The target is the ethyl tert-butyl ether degradation protein EthD from Cyanobacteriota.

Target sequence: MMIKFVYCIRKRADLSDEEFHTYWREKHEAFIRTLTKTLRAKKYIQSHTINTPINAELVRGRGLDTPAYDGVTEIWWESMEDFLASVNSPEGMEAAQRYIAGRCKLC

Starting nanobody, numbered sequentially along the chain: QVQLQESGGGLVQPGGSLRLSCAASGSSVSNAVMGWYRQAPGKQRELVAAISSGGDTLYADSVKGRFTISRDNAKNTVYLQMNSLKPEDTAVYYCTALDLSDFRYYWGQGTQVTVSS

This is the structural model for those sequences.
Amino acid sequence: MMIKFVYCIRKRADLSDEEFHTYWREKHEAFIRTLTKTLRAKKYIQSHTINTPINAELVRGRGLDTPAYDGVTEIWWESMEDFLASVNSPEGMEAAQRYIAGRCKLC
Amino acid sequence: QVQLQESGGGLVQPGGSLRLSCAASGSSVSNAVMGWYRQAPGKQRELVAAISSGGDTLYADSVKGRFTISRDNAKNTVYLQMNSLKPEDTAVYYCTALDLSDFRYYWGQGTQVTVSS
């Protein structure tokens, strides 16, 4: 059974929305896609939150006490066994450390 | 931050059993991938066993059928039951936690297991 991990993202406070989405789309995504291939991920999806007044209306209507996330990353593996084997391999551990370094530039 | 402390290592005769424990502190590991690695002198560190937050397991071929990884999230602890121990199981055993939110790996200091007559 395929599995999916969903990561909700908030940008660094010192980045404008344009800086965050441009960097994430154009630079960080390419970097992360290279690393997720080493991690044997089957699919990687990047969803960018659009800047619209509806976001605040949805947060308020749902009674949430935090604003909308700036984006969502979804990463898929063929199975839990494939995931465990990947992240516990030497190359997978190295790729995960590079993922941390790349994420720190955005979040 | 997560701190991991292994215990339960020692000297045991071939064919014997040991149970390693790894207590986590600093934060909950209930959502982490937990694992055991070992390193024998002059060899590279190798995976022994891993367990997901949902209880899915992975074992090295060399320990399948002899070792069992388990977790007790209420105690923030992971275990390695080692049965039918062989001299080649002699190594320092390390507990690991992988935080899936940021892919950070945490390591314990290790506990020595020696299998010898």

Nothing here rests on measurement; every structure and every effect on binding is a prediction.

The first trial makes the change Phe103Trp in the binder's CDR3 loop, where the phenylalanine rests against Tyr99 and Ile100 of a target helix. Under Phe103Trp, the predicted affinity moves upward, and the variant becomes the current lead. The tryptophan keeps Ile100, reaches the target's Trp77, Phe83, Val87 and Ala96, and forms a hydrogen bond with Tyr7 on a target strand. The larger ring probably fills a hydrophobic pocket between helices and strands, and its NH offers a hydrogen-bond donor that phenylalanine lacks.

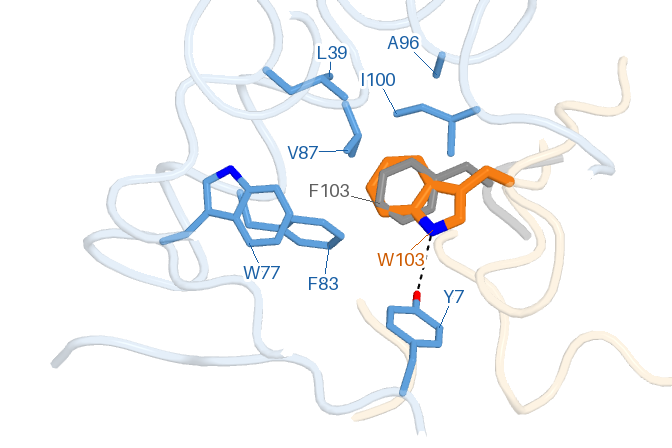
Phe103Trp among target residues including Tyr7, Trp77, Phe83 and Ile100, with the old side chain in gray, the new one in orange and the target's residues in blue. The close-ups each come from a single predicted structure, whose polar contacts are dashed; the discussion ignores those that don't recur across predictions.

The second trial is Leu58Tyr+Trp103Tyr. In CDR2, Leu58 lies against the target's Glu81, Leu84 and Ala85, while Trp103 holds the pocket just described. For this variant, predicted binding deteriorates sharply, and no reliable bound arrangement emerges. Tyrosine is aromatic and can donate a hydrogen bond, but it differs from tryptophan in shape and donor position. It may also be too bulky at position 58, and the two effects cannot be separated.

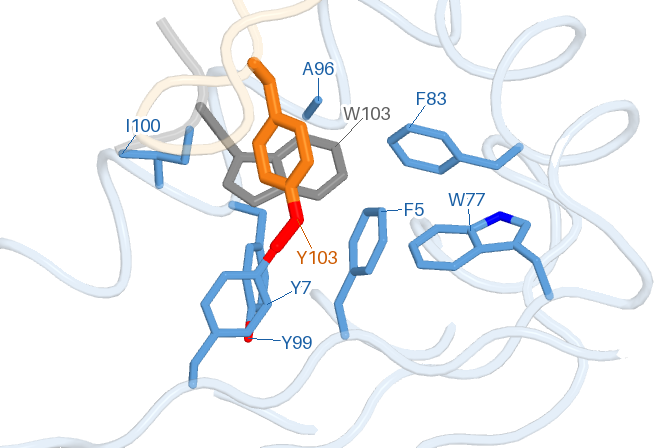
Trp103Tyr, with target residues including Tyr7, Trp77, Phe83 and Ile100.

The third trial combines Asp56Ala+Leu100Asn. Asp56 in CDR2 touches the target's Met80. Leu100 in CDR3 sits against the target's Phe5 and Phe83, and its backbone hydrogen-bonds to Tyr7. The variant's computed affinity is far lower than that of the current lead, and its placement on the target is uncertain. A polar amide is a plausible misfit between aromatic rings, although the shortened side chain at position 56 may contribute.

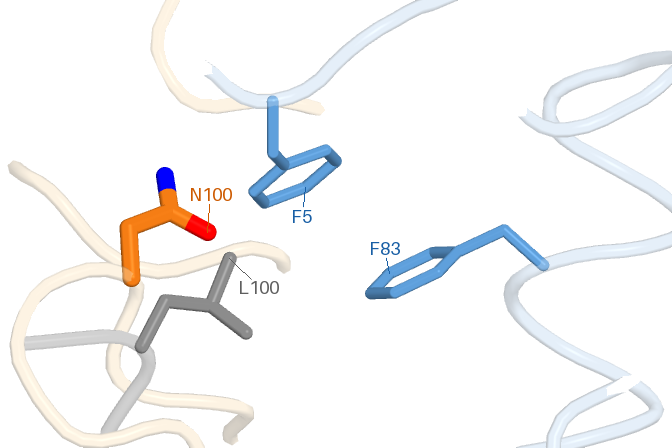
Leu100Asn beside the target's Phe5 and Phe83.

The fourth trial, Leu98Arg, replaces a CDR3 leucine that contacts the target's Val87. The predicted effect is strongly unfavorable for binding, with no dependable model of the complex. Arginine probably brings a long, charged side chain into a nonpolar patch, where nothing would repay the cost of stripping away its water.

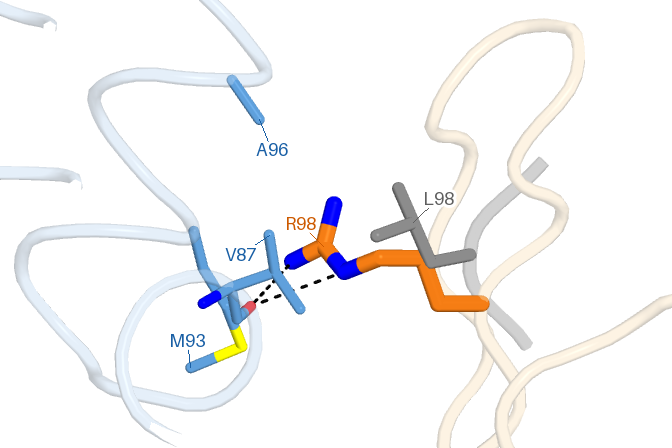
Leu98Arg near the target's Val87, Met93 and Ala96.

The fifth trial is Asp56Thr+Leu98Phe, replacing the binder residues that touch the target's Met80 and Val87, respectively. In the modelled complex this pair is affinity-enhancing, and both changes pass into the current lead. Thr56 now meets Glu81 and Leu84 as well as Met80, Phe98 stays on Val87, and the binder's Trp103 gains the target's Leu39, although some contacts elsewhere lapse. Threonine may help by removing a negative charge near Glu81, and phenylalanine by offering more nonpolar surface, but neither can take the credit alone.

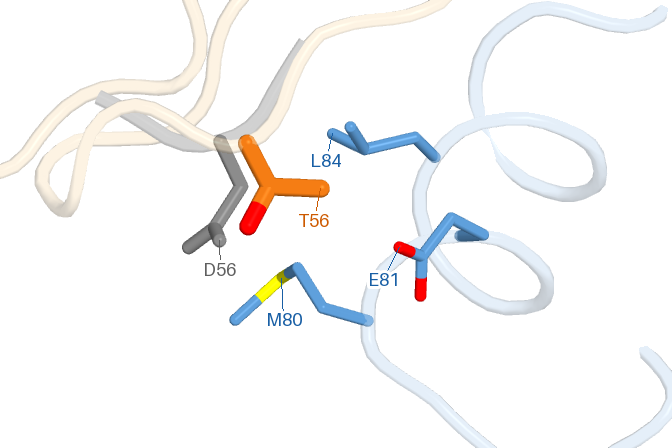
Asp56Thr with the target's Met80, Glu81 and Leu84.

The sixth trial makes the change Tyr105Gln in CDR3. The tyrosine hydrogen-bonds to the backbone of the target's Val87 and lies along Met93, Ala96 and Gln97. Under Tyr105Gln, the predicted affinity moves steeply downward, and the binder finds no convincing position. Glutamine can form hydrogen bonds too, so the likely loss is the rigid ring, which both covers the helix surface and holds the hydroxyl in place.

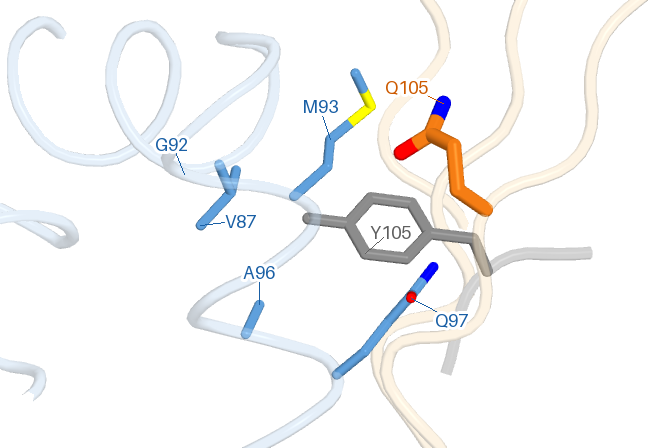
Tyr105Gln with target residues including Val87, Met93, Ala96 and Gln97.

The seventh trial is Ser52Ile+Ser53Thr in CDR2. Ser52 touches the target's Met80 and Leu84, whereas Ser53 has no consistent partner. For this variant, predicted binding persists about unchanged, and the current lead is kept. Ile52 adds the target's Phe83 to its neighbors, while Thr53 still makes no lasting contact. Position 52 appears to have room for a hydrophobic side chain, but an added contact need not bring a net gain.

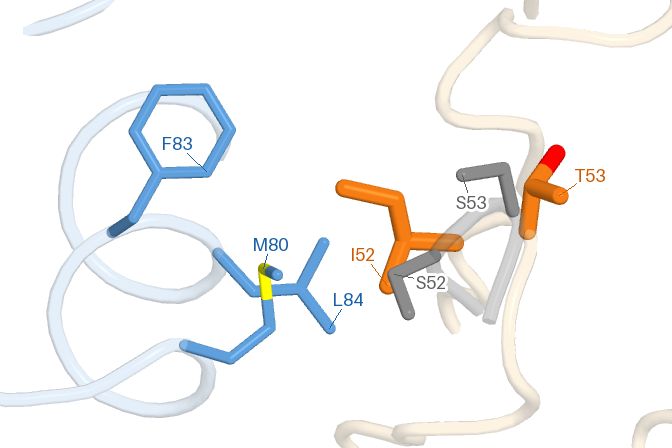
Ser52Ile+Ser53Thr near the target's Met80, Phe83 and Leu84.

The eighth trial, Phe98Leu+Trp103Phe, restores two starting residues. Phe98 contacts the target's Val87, and Trp103 spans the pocket from Leu39 and Trp77 to Ile100 while bonding to Tyr7. The variant's computed affinity is lower than that of the current lead. Leu98 still touches Val87, but Phe103, lying against Phe83, Ala96, Tyr99 and Ile100, loses the hydrogen bond and no longer reaches Leu39, Trp77 or Val87. The contacts point toward position 103, though they do not exclude a cost at position 98.

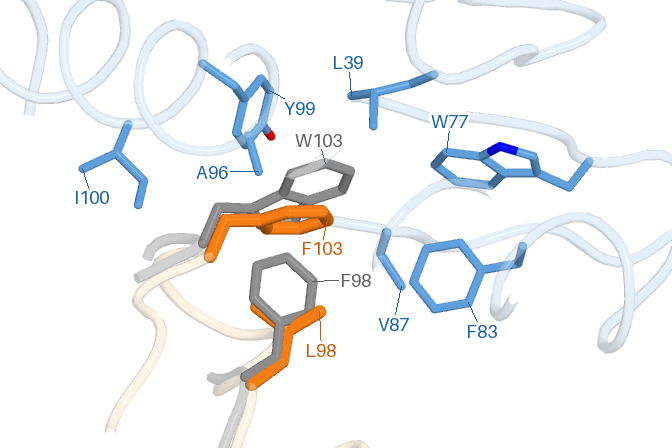
Phe98Leu+Trp103Phe with target residues including Leu39, Trp77, Val87 and Ile100.

The ninth trial pairs Ser53Thr+Trp103Phe, altering a CDR2 serine with no regular target contact and the tryptophan in the pocket. The predicted effect is strongly unfavorable for binding. Thr53 remains unengaged, and Phe103 touches only the target's Tyr99 and Ile100. The target's Tyr7 loses its hydrogen bonds both to position 103 and to the backbone of the binder's Leu100, suggesting that the tryptophan helps seat the surrounding loop.

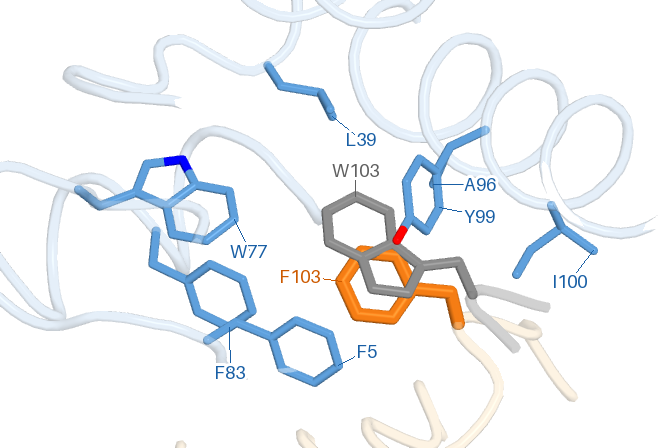
Trp103Phe with target residues including Leu39, Trp77, Tyr99 and Ile100.

The tenth trial is Leu58Val+Arg104Trp. Leu58 covers the target's Leu84 and Ala85, and Arg104 in CDR3 only grazes the target's Ala101. In the modelled complex, this pair is strongly affinity-reducing. The shorter Val58 keeps Leu84 but loses Ala85, while Trp104 gains the target's Ile100. Poorer coverage of the helix or a bulky ring disturbing CDR3 could be responsible, but such modest contact differences do not explain the size of the drop.

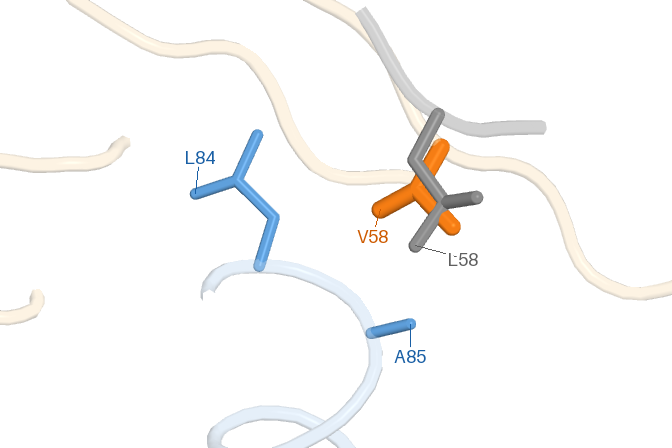
Leu58Val beside the target's Leu84 and Ala85.

The eleventh trial makes two CDR3 changes, Leu100Met+Asp102Pro. The binder's Leu100 contacts the target's Phe83 and bonds through its backbone to Tyr7, while Asp102 just brushes the target's Ala101. Under these changes, the predicted affinity moves far downward. Met100 touches Phe5 and Phe83 but lacks the backbone hydrogen bond, and Pro102 scarcely meets the target's Ile100. The binder's Trp103 also loses Phe83 and Val87. Proline restricts the backbone and may reshape the loop, though the more flexible methionine could share the blame.

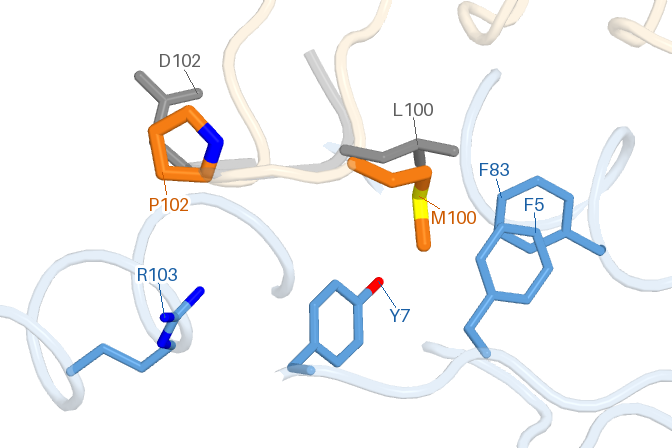
Leu100Met+Asp102Pro with the target's Phe5, Tyr7, Phe83 and Arg103.

The twelfth trial is Asp102Thr+Arg104Ile, replacing the charged residues on either side of the binder's Trp103, each in marginal contact with the target's Ala101. For this variant, predicted binding improves, and both changes join the current lead. Thr102 only skims the target's Ile100, and Ile104 has no persistent contact. Trp103, however, trades the target's Phe83 and Val87 for Leu35 and Tyr99. The benefit is probably indirect, with uncharged, beta-branched neighbors favoring a loop shape that seats the ring differently.

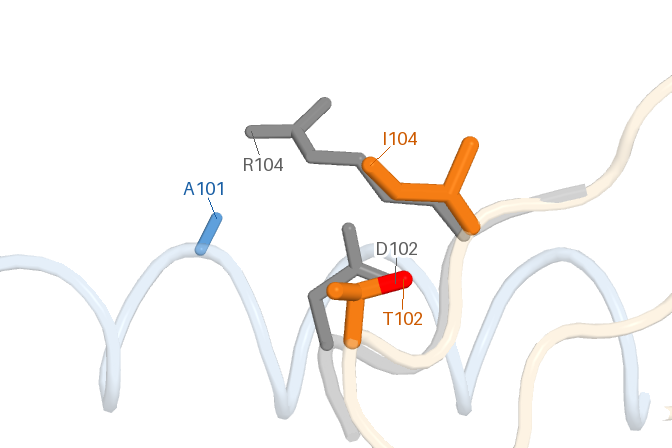
Asp102Thr+Arg104Ile near the target's Ala101.

The thirteenth trial is Leu58Phe+Tyr105Trp. Leu58 rests on the target's Leu84 and Ala85, and Tyr105 lies against Met93 and Ala96 while bonding to the Val87 backbone. The variant's computed affinity is far lower than that of the current lead, and no trustworthy binding geometry is found. Either larger side chain could crowd its site, and tryptophan cannot put a donor where tyrosine holds its hydroxyl. Enlarging a residue probably pays only where there is space to fill.

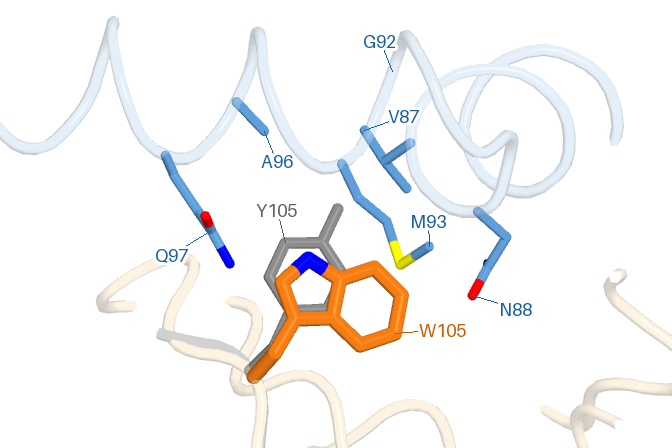
Tyr105Trp with target residues including Val87, Asn88, Met93 and Ala96.

The fourteenth trial combines Ser52Lys+Thr102Ala. The binder's Ser52 sits against the target's Met80 and Leu84, and Thr102 lightly touches the target's Ile100. The predicted effect is strongly unfavorable for binding, and the bound position is left in doubt. Lysine would place a charge against a nonpolar patch that appeared to tolerate isoleucine, while alanine may give CDR3 less support than threonine. Either could account for the loss.

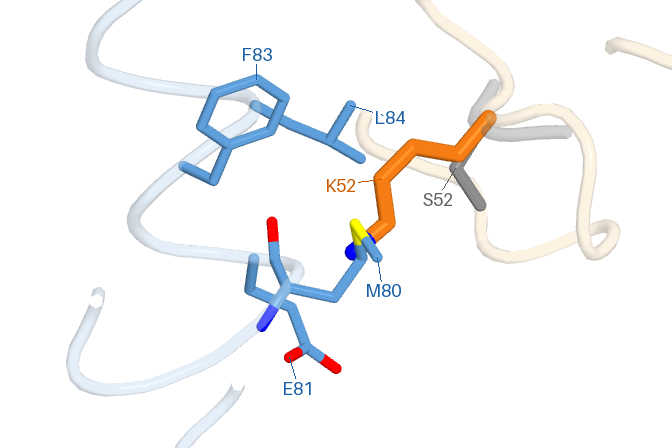
Ser52Lys laid onto the earlier design's pose, with the target's Met80, Glu81, Phe83 and Leu84.

The fifteenth trial is Ser52Asp+Thr57Tyr in CDR2, where Ser52 contacts the target's Met80 and Leu84 and Thr57 only grazes Leu84. In the modelled complex, this pair is affinity-reducing. Asp52 retains just a faint contact with Met80 and Leu84, and Tyr57, despite its size, gains nothing. Together with the lysine variant, this suggests that charge of either sign suits position 52 poorly, although neither charged residue is tested alone.

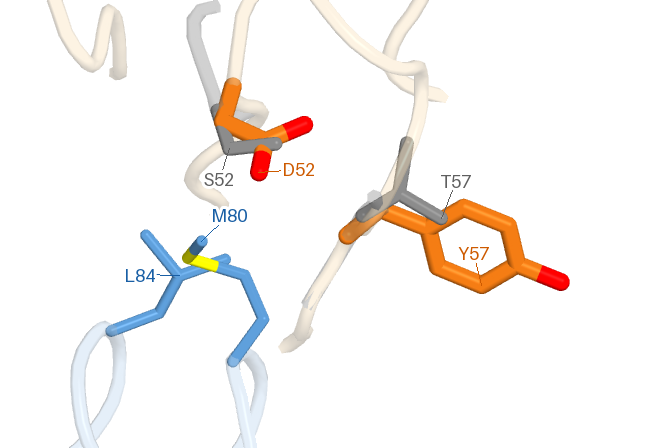
Ser52Asp+Thr57Tyr beside the target's Met80 and Leu84.

The sixteenth trial, Thr102Val, swaps a hydroxyl for a methyl group on a binder residue that scarcely touches the target's Ile100. Under Thr102Val, the predicted affinity moves downward. Val102 brushes the target's Ala101, and the binder's Trp103 regains Phe83 and Val87 while losing Leu35, partly reversing the shift seen in the twelfth trial. Valine and threonine have nearly the same shape, so branching alone seems insufficient. The hydroxyl may help set the loop's conformation or suit a partly exposed position.

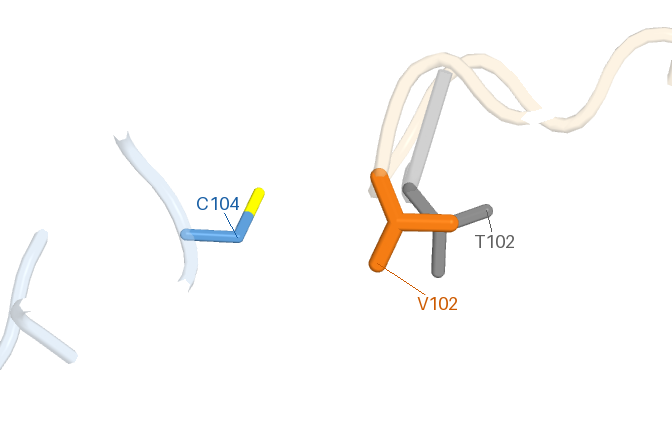
Thr102Val near the target's Cys104.

The seventeenth trial is Tyr105Lys, replacing the binder tyrosine that bonds to the target's Val87 backbone and covers Met93 and Ala96. For this variant, predicted binding deteriorates greatly. Lys105 forms a hydrogen bond with the target's Asn88 and still touches Met93, but gives up Val87 and Ala96. The binder's Trp103 also loses Leu35, and its framework Trp107 loses Met93. As with glutamine, a flexible polar side chain seems unable to replace the ring and its well-placed hydroxyl.

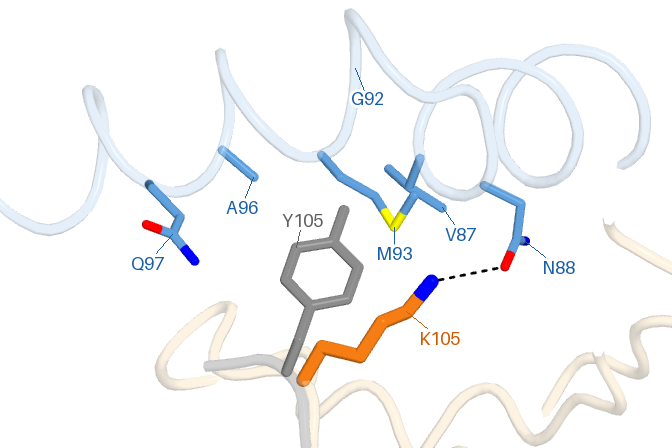
Tyr105Lys with target residues including Val87, Asn88, Met93 and Ala96.

The eighteenth trial makes the single change Trp103Phe. In the current lead, this tryptophan bonds to the target's Tyr7 and nestles among Leu35, Leu39, Ile75, Trp77, Ala96, Tyr99 and Ile100. The variant's computed affinity is far lower than that of the current lead. Phe103 keeps only Ala96, Tyr99 and Ile100, and new contacts elsewhere, including a hydrogen bond from the binder's Ser101 backbone to the target's Arg103, do not compensate. Here the loss belongs to position 103 alone, probably because the smaller ring can neither span the pocket nor bond to Tyr7.

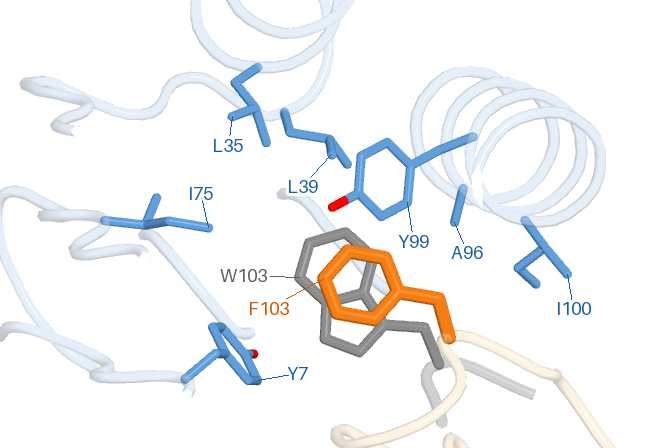
Trp103Phe with target residues including Tyr7, Leu35, Leu39, Ile75 and Ile100.

The best design overall comes from the twelfth trial and carries Asp56Thr+Leu98Phe+Asp102Thr+Phe103Trp+Arg104Ile. It is predicted to bind far better than the starting nanobody, and its interface is modelled with confidence.

Final sequence: QVQLQESGGGLVQPGGSLRLSCAASGSSVSNAVMGWYRQAPGKQRELVAAISSGGTTLYADSVKGRFTISRDNAKNTVYLQMNSLKPEDTAVYYCTAFDLSTWIYYWGQGTQVTVSS

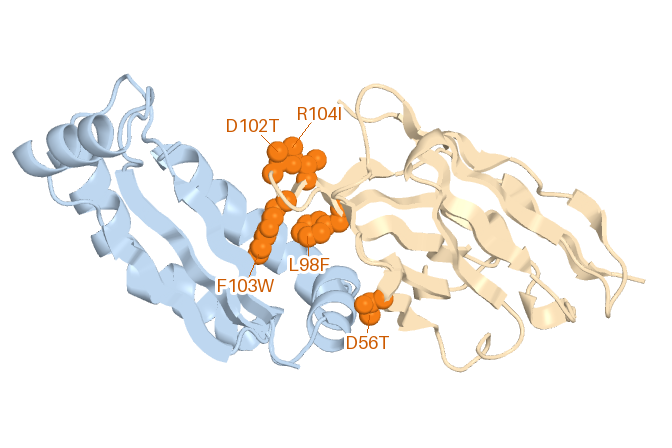
The whole final complex, with the target in pale blue, the binder in pale orange and the side chains that differ from the start as orange spheres.

For this target, the predictions favor a largely hydrophobic interface with well-placed hydrogen bonds. The clearest preferences are in the binder's CDR3: tryptophan at 103, to fill the pocket and bond to the target's Tyr7, and tyrosine at 105, to cover the target's Met93 and Ala96 and bond to the Val87 backbone. Nonpolar side chains support them, with Phe98 on the target's Val87 and Leu100 on its Phe5 and Phe83. Beside the tryptophan, threonine is favored at 102, accompanied by isoleucine at 104, although neither makes much direct contact.

Along the target helix from Met80 to Ala85, the predictions favor uncharged binder residues of modest size: serine or possibly isoleucine at 52, threonine at 56 and leucine at 58, though the evidence here comes from paired changes. The binder's Val33 also touches this helix. Its framework Tyr37, Leu47 and Trp107 complete the interface around the target's Asn88 and Met93, with Tyr37 hydrogen-bonding to Asn88, but none of these is varied.

The predictions argue most directly against a smaller ring at 103, a flexible polar residue at 105, arginine at 98 and valine at 102. Less certainly, they disfavor charge at 52, aromatic or shorter side chains at 58, a polar residue at 100 and proline at 102.